The target is DNA-binding proteinA from Clostridia, and the chain used here may be only one domain of it.

Target sequence: MDEEYLPLAVYTVPEVAKILRIGRTKAYDLIKQGKIASIRVGRSIRIPRQALENFIKREGASNIGRIQTG

The binder is a nanobody, and its residues are numbered sequentially along the chain shown, not by an antibody scheme.

Starting binder sequence: QVQLVETGGGSVQAGDSLTLSCAASERLRNPEYDGWYRQVPGKEREPVAALRVSSGSTNYADSVEGRFTISRDNAKNTMYLRMSSLKPEDTAVYYCAAITRIGPGKYEMYWGQGTQVTVSS

Predicted starting complex, target first:
């Protein structure tokens, strides 16, 4: 998150799961492990758009079992 | 429990200047960004200005660039928004925000309670 604006567009964890076409449990695990950057706002977790985009790029470049290919 | 408190809001005339202040109740660990947001009733909160704490780099919404300046006084644990050439369109509740790093890929955001700025034409 180098020179980017403060996140304007954020997703909930269920929305991330839908975008990646994975289960909610898997999405929470990725976020818990720090593989998708997240922002805690009180009790809520939000995922910046750029964090999700960075994850997708990293998975496409390095992971043979691409989650998003479909 | 960290609290951010905005001060400096008020009513002014178009063309005036105003400086908002935001003080944290205690020093935040691992600060990453300071930010100012604003909200007009019935609309979503929108970003106005951001400052990356480590570099001092700043970003602004197009609508305020050249008129607003975000800054930070580390000794006072306080951030500022200097607003000049104010327009009626700048009327909103202004919120300060702070983002801290709490782990790899994990951040926490704190909000102030907001201060009203009203600009009359």
């Amino acid at each position: 998150m180098d020179e980017e604006y403060l996140p304007l567009a954020v997703y909930t964890v269920p929305e991330v799961a839908k975008i990646l076409r994975i289960g909610r449990t898997k999405a929470y695990d990725l976020i818990k492990q720090g593989k998708i950057a997240s922002i805690r706002v009180g009790r809520s977790i939000r995922i910046p758009r750029q964090a999700l985009e960075n994850f997708i790029k990293r998975e496409g470049a390095s992971n043979i079992g691409r989650i998003q290919t479909g | 429990q960290v609290q951010l408190v905005e001060t400096g809001g008020g009513s002014v005339q178009a063309g005036d200047s105003l400086t908002l202040s935001c003080a944290a109740s205690e020093r935040l660990r691992n600060p990453e960004y300071d930010g100012w947001y604003r909200q007009v009733p019935g609309k979503e909160r929108e970003p106005v200005a951001a400052l990356r704490v480590s570099s001092g780099s700043t970003n602004y919404a197009d609508s305020v660039e050249g008129r607003f300046t975000i800054s930070r006084d580390n000794a006072k644990n306080t951030m500022y928004l200097r607003m000049s050439s104010l327009k009626p369109e700048d009327t909103a509740v202004y919120y300060c925000a702070a983002i801290t790093r709490i782990g790899p890929g994990k951040y926490e955001m704190y909000w102030g309670q907001g201060t009203q700025v009203t600009v009359s034409s």

Everything below, structures and outcomes alike, is computed; no assay has tested whether any of these designs binds.

## Trial 1: Asn59→Ser

Predicted engagement of the target by the Asn59→Ser variant persists essentially unchanged, so the parent sequence stays as it is. Position 59 is in CDR2. In the parent model, Asn59 only grazes the target's Glu3 and Glu4, two acidic residues near the start of its chain. Ser59 is shorter and has no steady contact with the target at all. The likely reading is that little is lost because little was there: a glancing touch gives a substitution few interactions to remove.

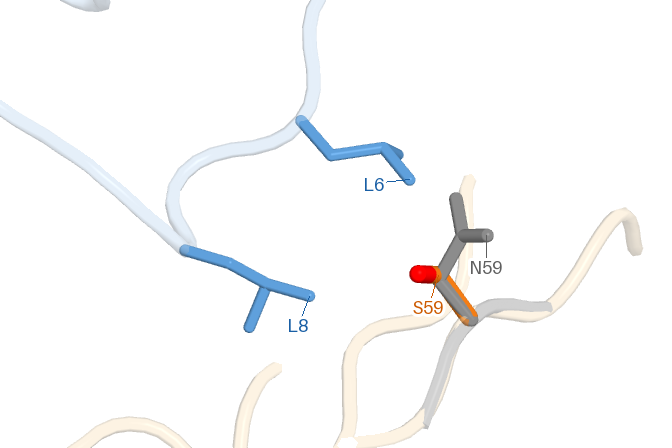
Close-up of Asn59→Ser, with the old side chain in gray, the new one in orange and target residues Leu6 and Leu8 in blue; the earlier binder is laid onto the new pose. Each close-up shows one of several predicted models, with close polar atoms joined by dashes; some don't hold up in repeat predictions, and the text doesn't count them.

## Trial 2: Gly35→Asp

For the variant Gly35→Asp, the predicted affinity shows a loss, and the substitution is not carried forward. Gly35 is in CDR1, where it lightly touches the target's Leu6. Asp puts a charged side chain where glycine has none. The model does not place the variant reliably enough for its contacts to be read, so there is no new interaction to examine. A plausible reason for the loss is that a negative charge is a poor match for a greasy neighbor such as Leu6.

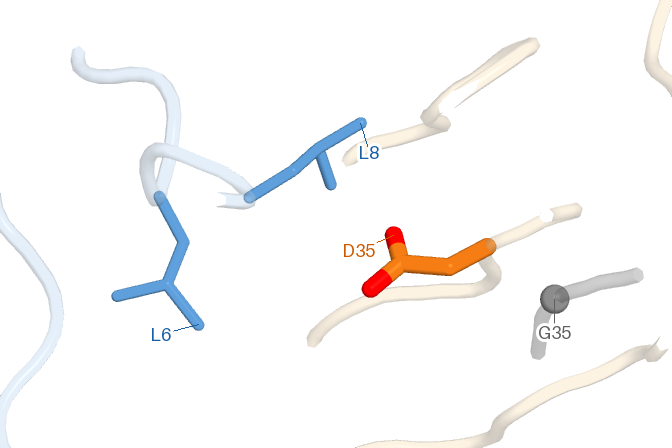
Close-up of Gly35→Asp, with target residues Leu6 and Leu8 drawn.

## Trial 3: Gly105→Asn

Given Gly105→Asn, the model expects improved binding, and Asn105 enters the parent sequence. Position 105 is in CDR3. Gly105 already pairs with the target's Ser38, backbone to backbone, and that hydrogen bond survives the substitution. What Asn adds is a side chain, which hydrogen-bonds to the backbone of the target's Gly34 and packs against Gly34 and Ala37. Elsewhere, the binder's Glu108 no longer packs against the target's Arg40. The gain probably comes from giving a small, polar side chain to a position that had only backbone to offer.

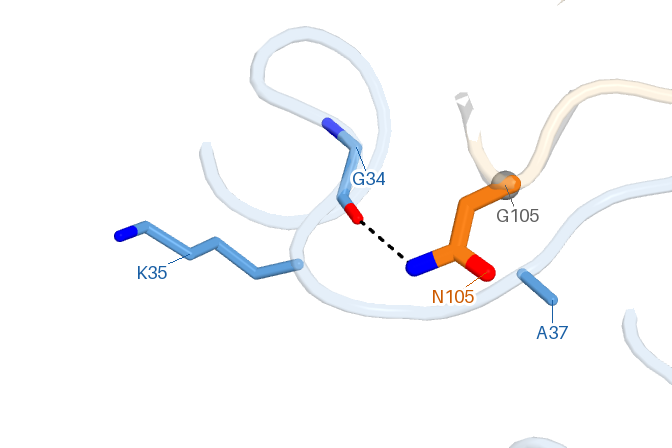
Close-up of Gly105→Asn, with target residues Gly34, Lys35 and Ala37 drawn.

## Trial 4: Asn105→Trp

Asn105→Trp, within the binding region of the binder, is predicted to strongly disfavor binding to the target, and Asn105 stays. In the parent model, the Asn105 side chain hydrogen-bonds to the backbone of Gly34 and packs on Gly34 and Ala37, while its backbone pairs with Ser38. With Trp105 the predicted placement is too uncertain to say which of these contacts remain. Trp is far larger than Asn and cannot offer the same polar group, so size, lost polarity or both could lie behind the large drop.

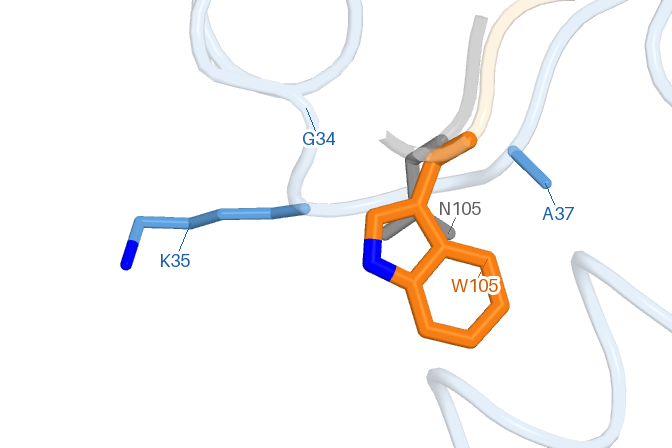
Close-up of Asn105→Trp, with target residues Gly34, Lys35 and Ala37 drawn.

## Trial 5: Pro104→Tyr

Pro104→Tyr was evaluated for its effect on binding to the target, and the computed call is favorable. Tyr104 joins Asn105 in the parent sequence. Position 104 is the CDR3 neighbor of Asn105. Pro104 has no steady contact with the target, whereas Tyr104 packs on the target's Gly34, the same residue that Asn105 engages. The improvement plausibly reflects the new contact surface of a larger side chain at a place where the parent had none in use.

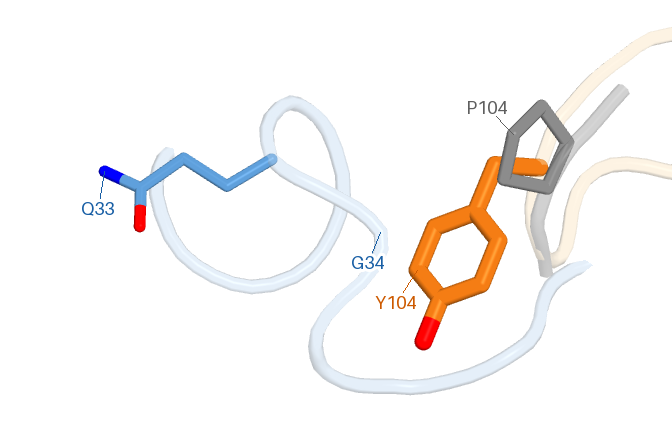
Close-up of Pro104→Tyr, with target residues Gln33 and Gly34 drawn.

## Trial 6: Asn105→Arg

The entry for Asn105→Arg lists its predicted effect on binding as null, and the parent sequence keeps Asn105. Arg105 reproduces what Asn105 does: its side chain hydrogen-bonds to the backbone of Gly34 and packs on Gly34 and Ala37, and its backbone still pairs with Ser38. It also brings a positive charge close to the target's Arg58, which is positive too. Away from the substitution, the binder's Tyr33 gains a side-chain hydrogen bond to the backbone of the target's Glu4 and packs on that residue. The retained contacts fit the level result, and the like charges may offset some of what is gained.

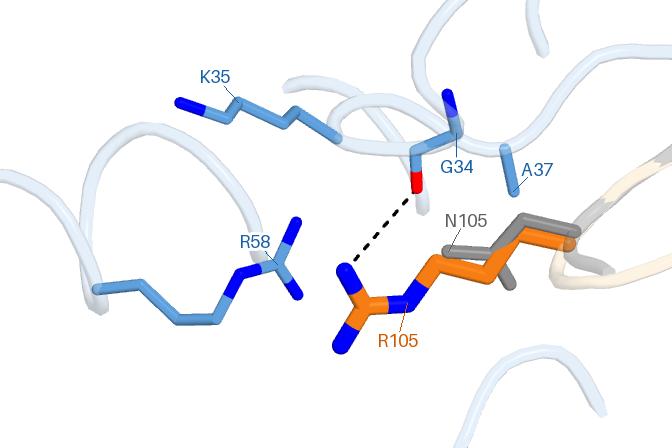
Close-up of Asn105→Arg, with target residues Gly34, Lys35, Ala37 and Arg58 drawn.

## Trial 7: Asn105→Gly

Predicted engagement of the target by the Asn105→Gly variant wanes, so Asn105 remains in the parent sequence. This substitution puts back the glycine of the starting binder, but now beside Tyr104. Gly105 keeps the backbone pairing with Ser38. The side-chain hydrogen bond to the backbone of Gly34 disappears, as does the packing on Gly34 and Ala37. The backbone pairing is common to both versions, so the difference more likely rests on the missing side chain.

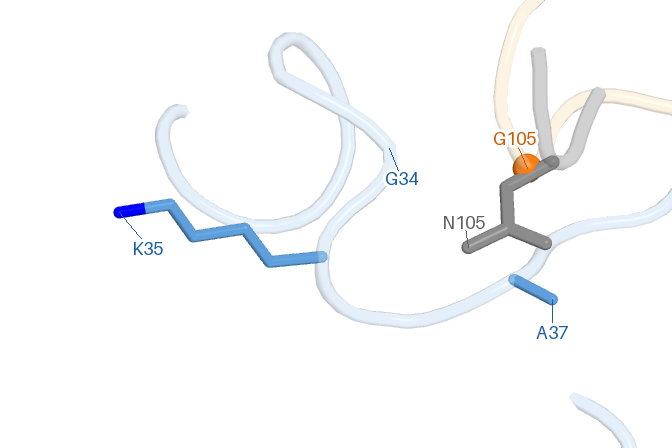
Close-up of Asn105→Gly, with target residues Gly34, Lys35 and Ala37 drawn.

## Trial 8: Asn105→Leu

For the variant Asn105→Leu, the model gives a large loss of predicted affinity, and the parent sequence is kept. Leu is close to Asn in size but has no polar group. Leu105 still packs on the target's Ala37, and its backbone still pairs with Ser38, but the hydrogen bond to the backbone of Gly34 is gone. The neighbors suffer as well: Tyr104 no longer packs on Gly34, and Lys106 no longer packs on the target's Lys32. The comparison suggests that side-chain polarity, and not bulk alone, matters at this position.

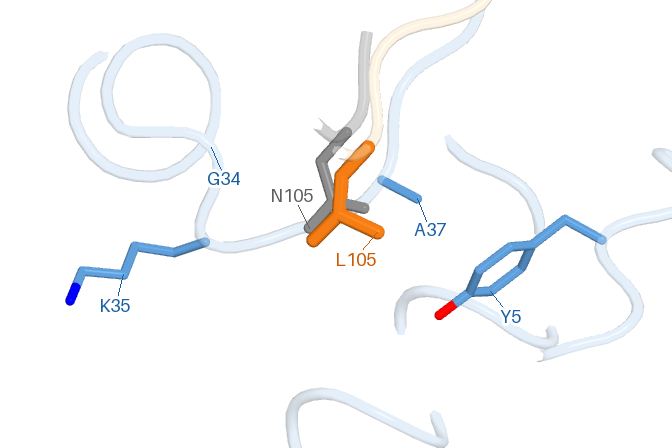
Close-up of Asn105→Leu, with target residues Tyr5, Gly34, Lys35 and Ala37 drawn.

## Trial 9: Lys106→Trp

Given Lys106→Trp, the model expects diminished binding, and Lys106 is retained. Lys106 follows Asn105 in CDR3. Its side chain hydrogen-bonds to the backbone of the target's Lys32 and packs on that residue. Trp106 gives up both interactions and packs instead on the target's Ile31, Ser38 and Ile45. This is a real exchange of contacts, not a simple removal, yet the prediction worsens. One inference is that the new, mostly hydrophobic packing does not repay the lost hydrogen bond.

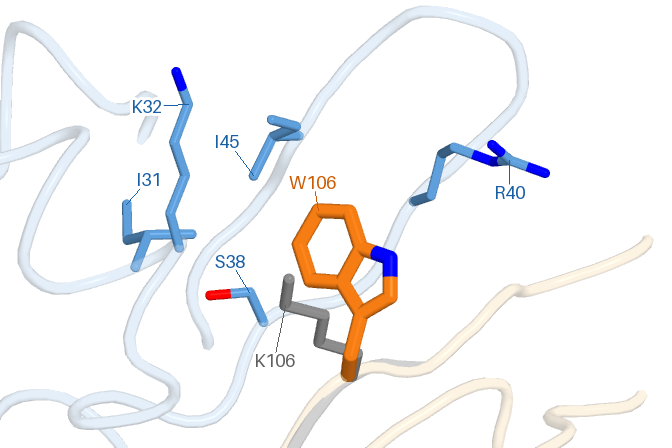
Close-up of Lys106→Trp, with target residues Ile31, Lys32, Ser38, Arg40 and Ile45 drawn.

## Trial 10: Asn59→Leu

Asn59→Leu, within the binding region of the binder, is predicted to have a neutral influence on binding to the target, and Asn59 stays in place. In the current parent model, this CDR2 residue has no steady contact with the target. Leu59 does find partners, packing on the target's Tyr5 and Leu8, and the binder's Tyr33 begins to pack on Leu6. On contacts alone, a gain might be expected. The contacts do not explain why none appears, a reminder that more packing in a model need not mean stronger predicted binding.

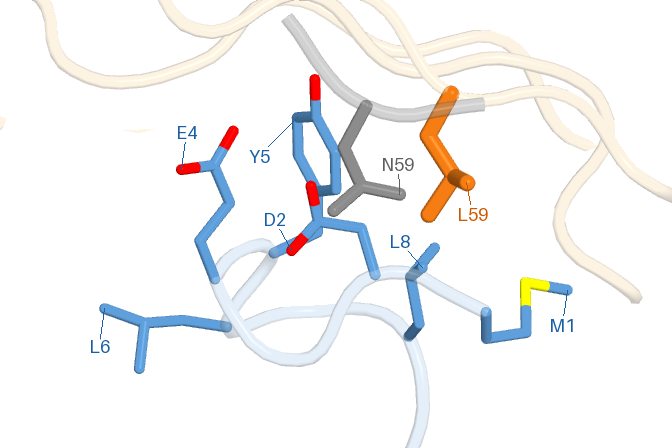
Close-up of Asn59→Leu, with target residues Met1, Asp2, Glu4, Tyr5, Leu6 and Leu8 drawn.

## Trial 11: Tyr33→Ile

Tyr33→Ile was evaluated for its effect on binding to the target, and the computed call is favorable. Ile33 is carried forward in the parent sequence. Position 33 is in CDR1. Tyr33 merely brushes the target's Tyr5 in the parent model, while the smaller, wholly hydrophobic Ile33 packs on it. The binder's Ala50, in CDR2, now packs on Tyr5 too. A reasonable inference is that a compact greasy side chain suits the aromatic face of Tyr5 better than a second tyrosine does here.

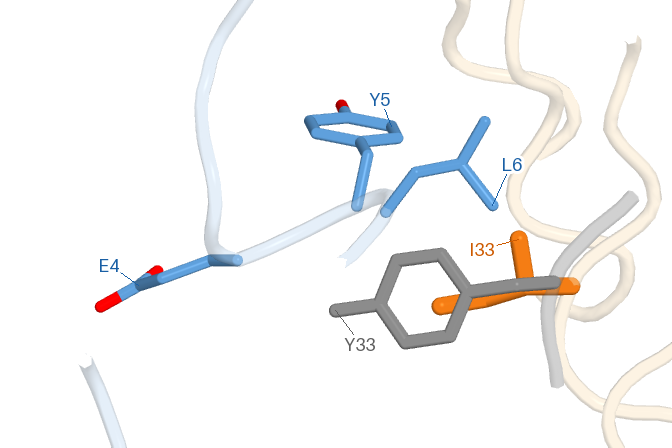
Close-up of Tyr33→Ile, with target residues Glu4, Tyr5 and Leu6 drawn.

## Trial 12: Gly35→Val

The entry for Gly35→Val lists its predicted effect on binding as strongly unfavorable, and Gly35 is kept. As in the starting model, Gly35 lightly touches the target's Leu6. Val35 has no steady contact with the target, and the whole predicted pose shifts. The binder's Tyr37 stops packing on Leu6, and Ala50 stops packing on Tyr5. Val is hydrophobic and uncharged, so charge cannot be the objection this time. Added bulk at a position occupied by glycine is the likelier problem, and it could have contributed to the loss with Asp35 as well.

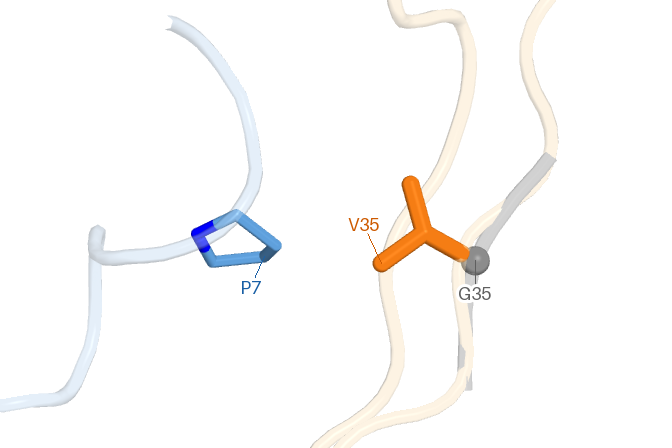
Close-up of Gly35→Val, with target residue Pro7 drawn and the earlier binder laid onto the new pose.

## Trial 13: Thr100→Val

Predicted engagement of the target by the Thr100→Val variant persists unchanged, and the parent sequence keeps Thr100. This residue is in CDR3, but it has no steady contact with the target, and neither does Val100. The two side chains are similar in size, the main difference being that Val lacks the hydroxyl group. A level outcome is therefore unsurprising. Belonging to a binding loop does not by itself make a residue part of the interface.

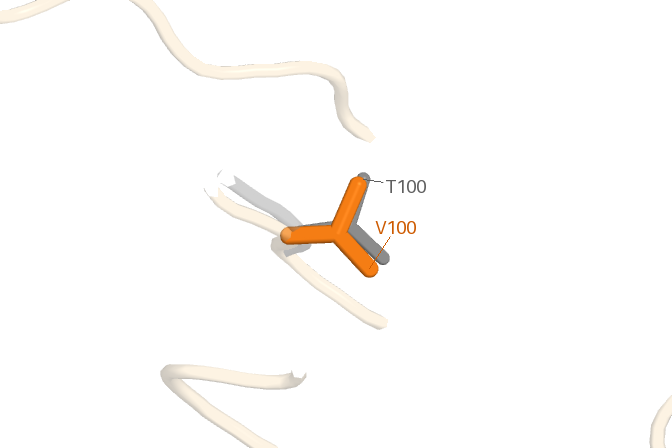
Close-up of Thr100→Val, with no target residue close enough to be drawn.

## Trial 14: Glu108→Ser

For the variant Glu108→Ser, the predicted affinity is at parity with the parent sequence, which keeps Glu108. In the parent model, this CDR3 residue packs on the target's Arg40 and forms a salt bridge with it, negative charge against positive. Ser108 has no charge and only skims Ile39 and Arg40. Losing a salt bridge might be expected to hurt, but the prediction hardly moves, and the contacts do not say why. The lesson is to treat an attractive interaction as a hypothesis until a substitution tests it.

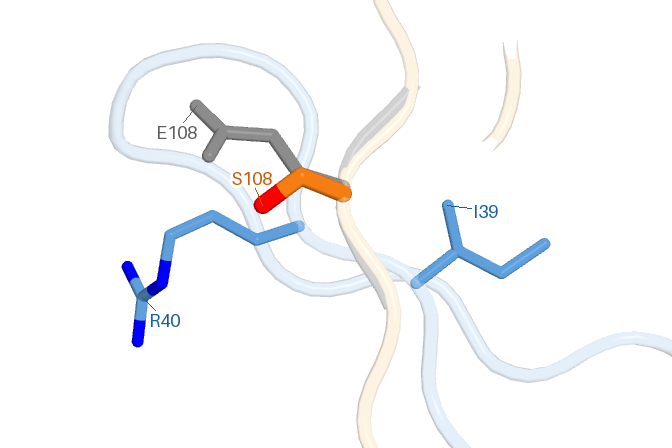
Close-up of Glu108→Ser, with target residues Ile39 and Arg40 drawn.

## Trial 15: Arg52→Ser

Given Arg52→Ser, the model expects diminished binding, and Arg52 remains. This CDR2 residue makes only light contact with the target's Glu4 and Tyr5, and Ser52 makes no steady contact. Around it, Ile33 loses its packing on Tyr5, while the binder's Met109 gains packing on the target's Pro7. Arg is positive and Glu4 negative, so losing a favorable charge pairing may contribute. Compare Asn59→Ser, where a similarly light touch was lost at no predicted cost.

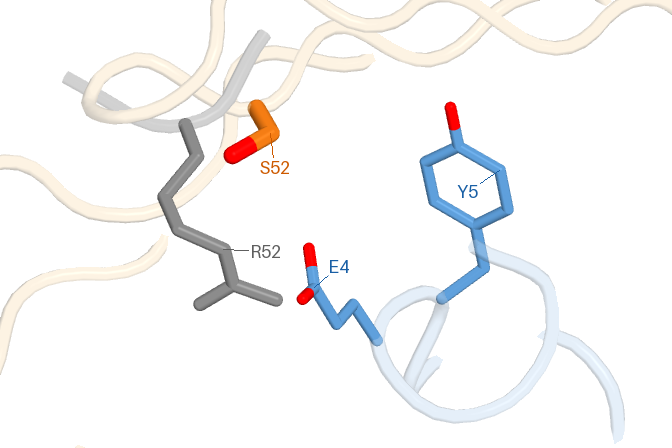
Close-up of Arg52→Ser, with target residues Glu4 and Tyr5 drawn.

## Trial 16: Tyr104→Gly

Tyr104→Gly, within the binding region of the binder, is predicted to strongly disfavor binding to the target, so Tyr104 stays. Tyr104 packs on the target's Gly34; Gly104 has no side chain to do so, and no steady contact replaces it. The pose shifts as well. Ile33 moves its packing from Tyr5 to Leu6, and the Arg52 side chain gains a hydrogen bond to the backbone of the target's Met1. These new contacts evidently do not compensate in the prediction, and the loss of side-chain bulk at 104 is the simplest suspect.

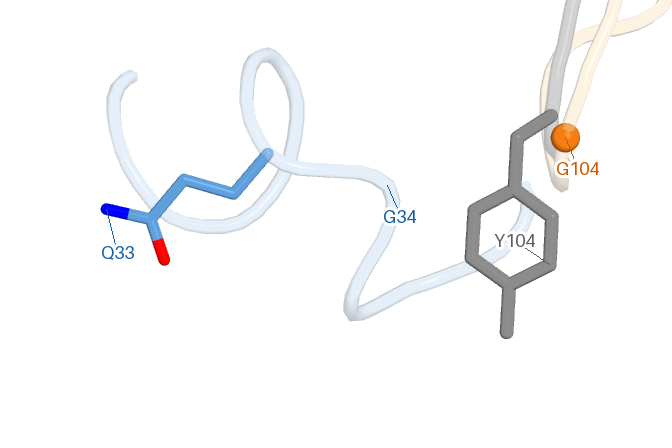
Close-up of Tyr104→Gly, with target residues Gln33 and Gly34 drawn.

## Trial 17: Tyr104→Ile

Tyr104→Ile was evaluated for its effect on binding to the target, and the computed call is neutral. The parent sequence keeps Tyr104. Ile104 touches the target's Gly34 only lightly, where Tyr104 packs on it. Ile is hydrophobic and fairly bulky but not aromatic, so the level result suggests that an aromatic ring is not essential here. Set beside the glycine variant, it points to a need for some side-chain bulk.

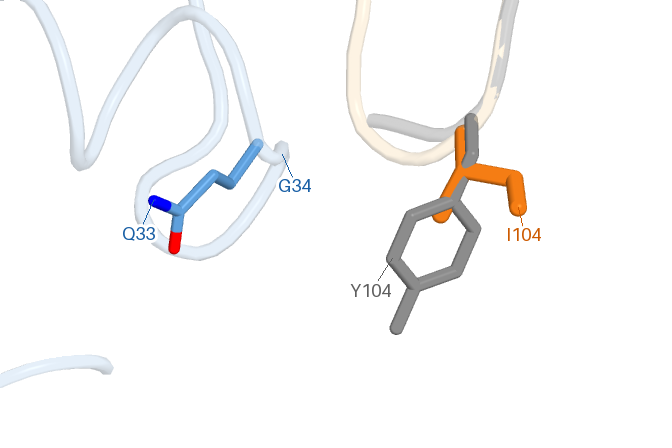
Close-up of Tyr104→Ile, with target residues Gln33 and Gly34 drawn.

## The best design and what the target wants

The best design overall carries Tyr33→Ile + Pro104→Tyr + Gly105→Asn, and it is predicted to bind far better than the starting binder. Its modelled interface merits moderate confidence.

Best binder sequence: QVQLVETGGGSVQAGDSLTLSCAASERLRNPEIDGWYRQVPGKEREPVAALRVSSGSTNYADSVEGRFTISRDNAKNTMYLRMSSLKPEDTAVYYCAAITRIGYNKYEMYWGQGTQVTVSS

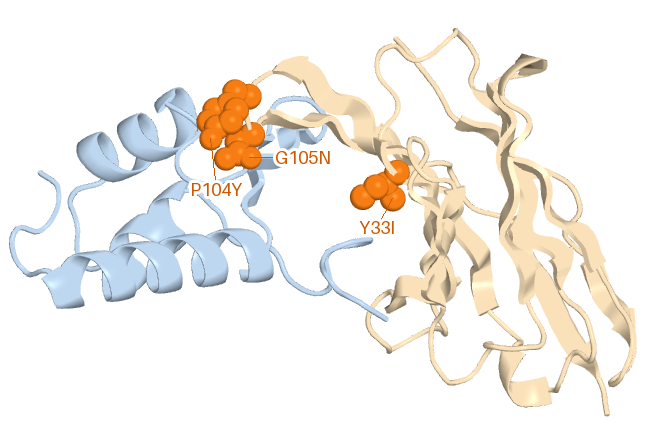
The whole final complex, with the target in pale blue, the binder in pale orange and the side chains that differ from the start as orange spheres.

The predictions favor a CDR3 that lies along the target's Gly34 to Arg40 stretch. Position 105 is the most closely tested. It wants a polar side chain that can hydrogen-bond to the backbone of Gly34: Asn and Arg are predicted to do equally well, Gly is worse, and Leu and Trp are far worse. Position 104 wants bulk over Gly34. Tyr and Ile come out level, Pro is weaker, and Gly is much weaker. At 106, Lys, which reaches the backbone of Lys32, is preferred to Trp, the only alternative tried.

Toward the start of the target's chain, around Tyr5 and Leu6, position 33 favors compact, hydrophobic Ile over Tyr. Position 35 should stay Gly, since both Asp and Val are predicted to hurt. Arg52 is worth keeping near the acidic Glu4, although only Ser has been tried in its place.

Other positions look more tolerant. Asn59 accepts Ser or Leu, Thr100 accepts Val, and Glu108 accepts Ser despite the lost salt bridge. Each was tested in a particular parent sequence, so that freedom may not hold in every later design.

What to avoid, then, is side-chain bulk at 35, a greasy replacement at 105, and a bare glycine at 104 or 105. The broader habit to take away is to ask of each residue what it gives the target, and then to check whether removing it changes the prediction.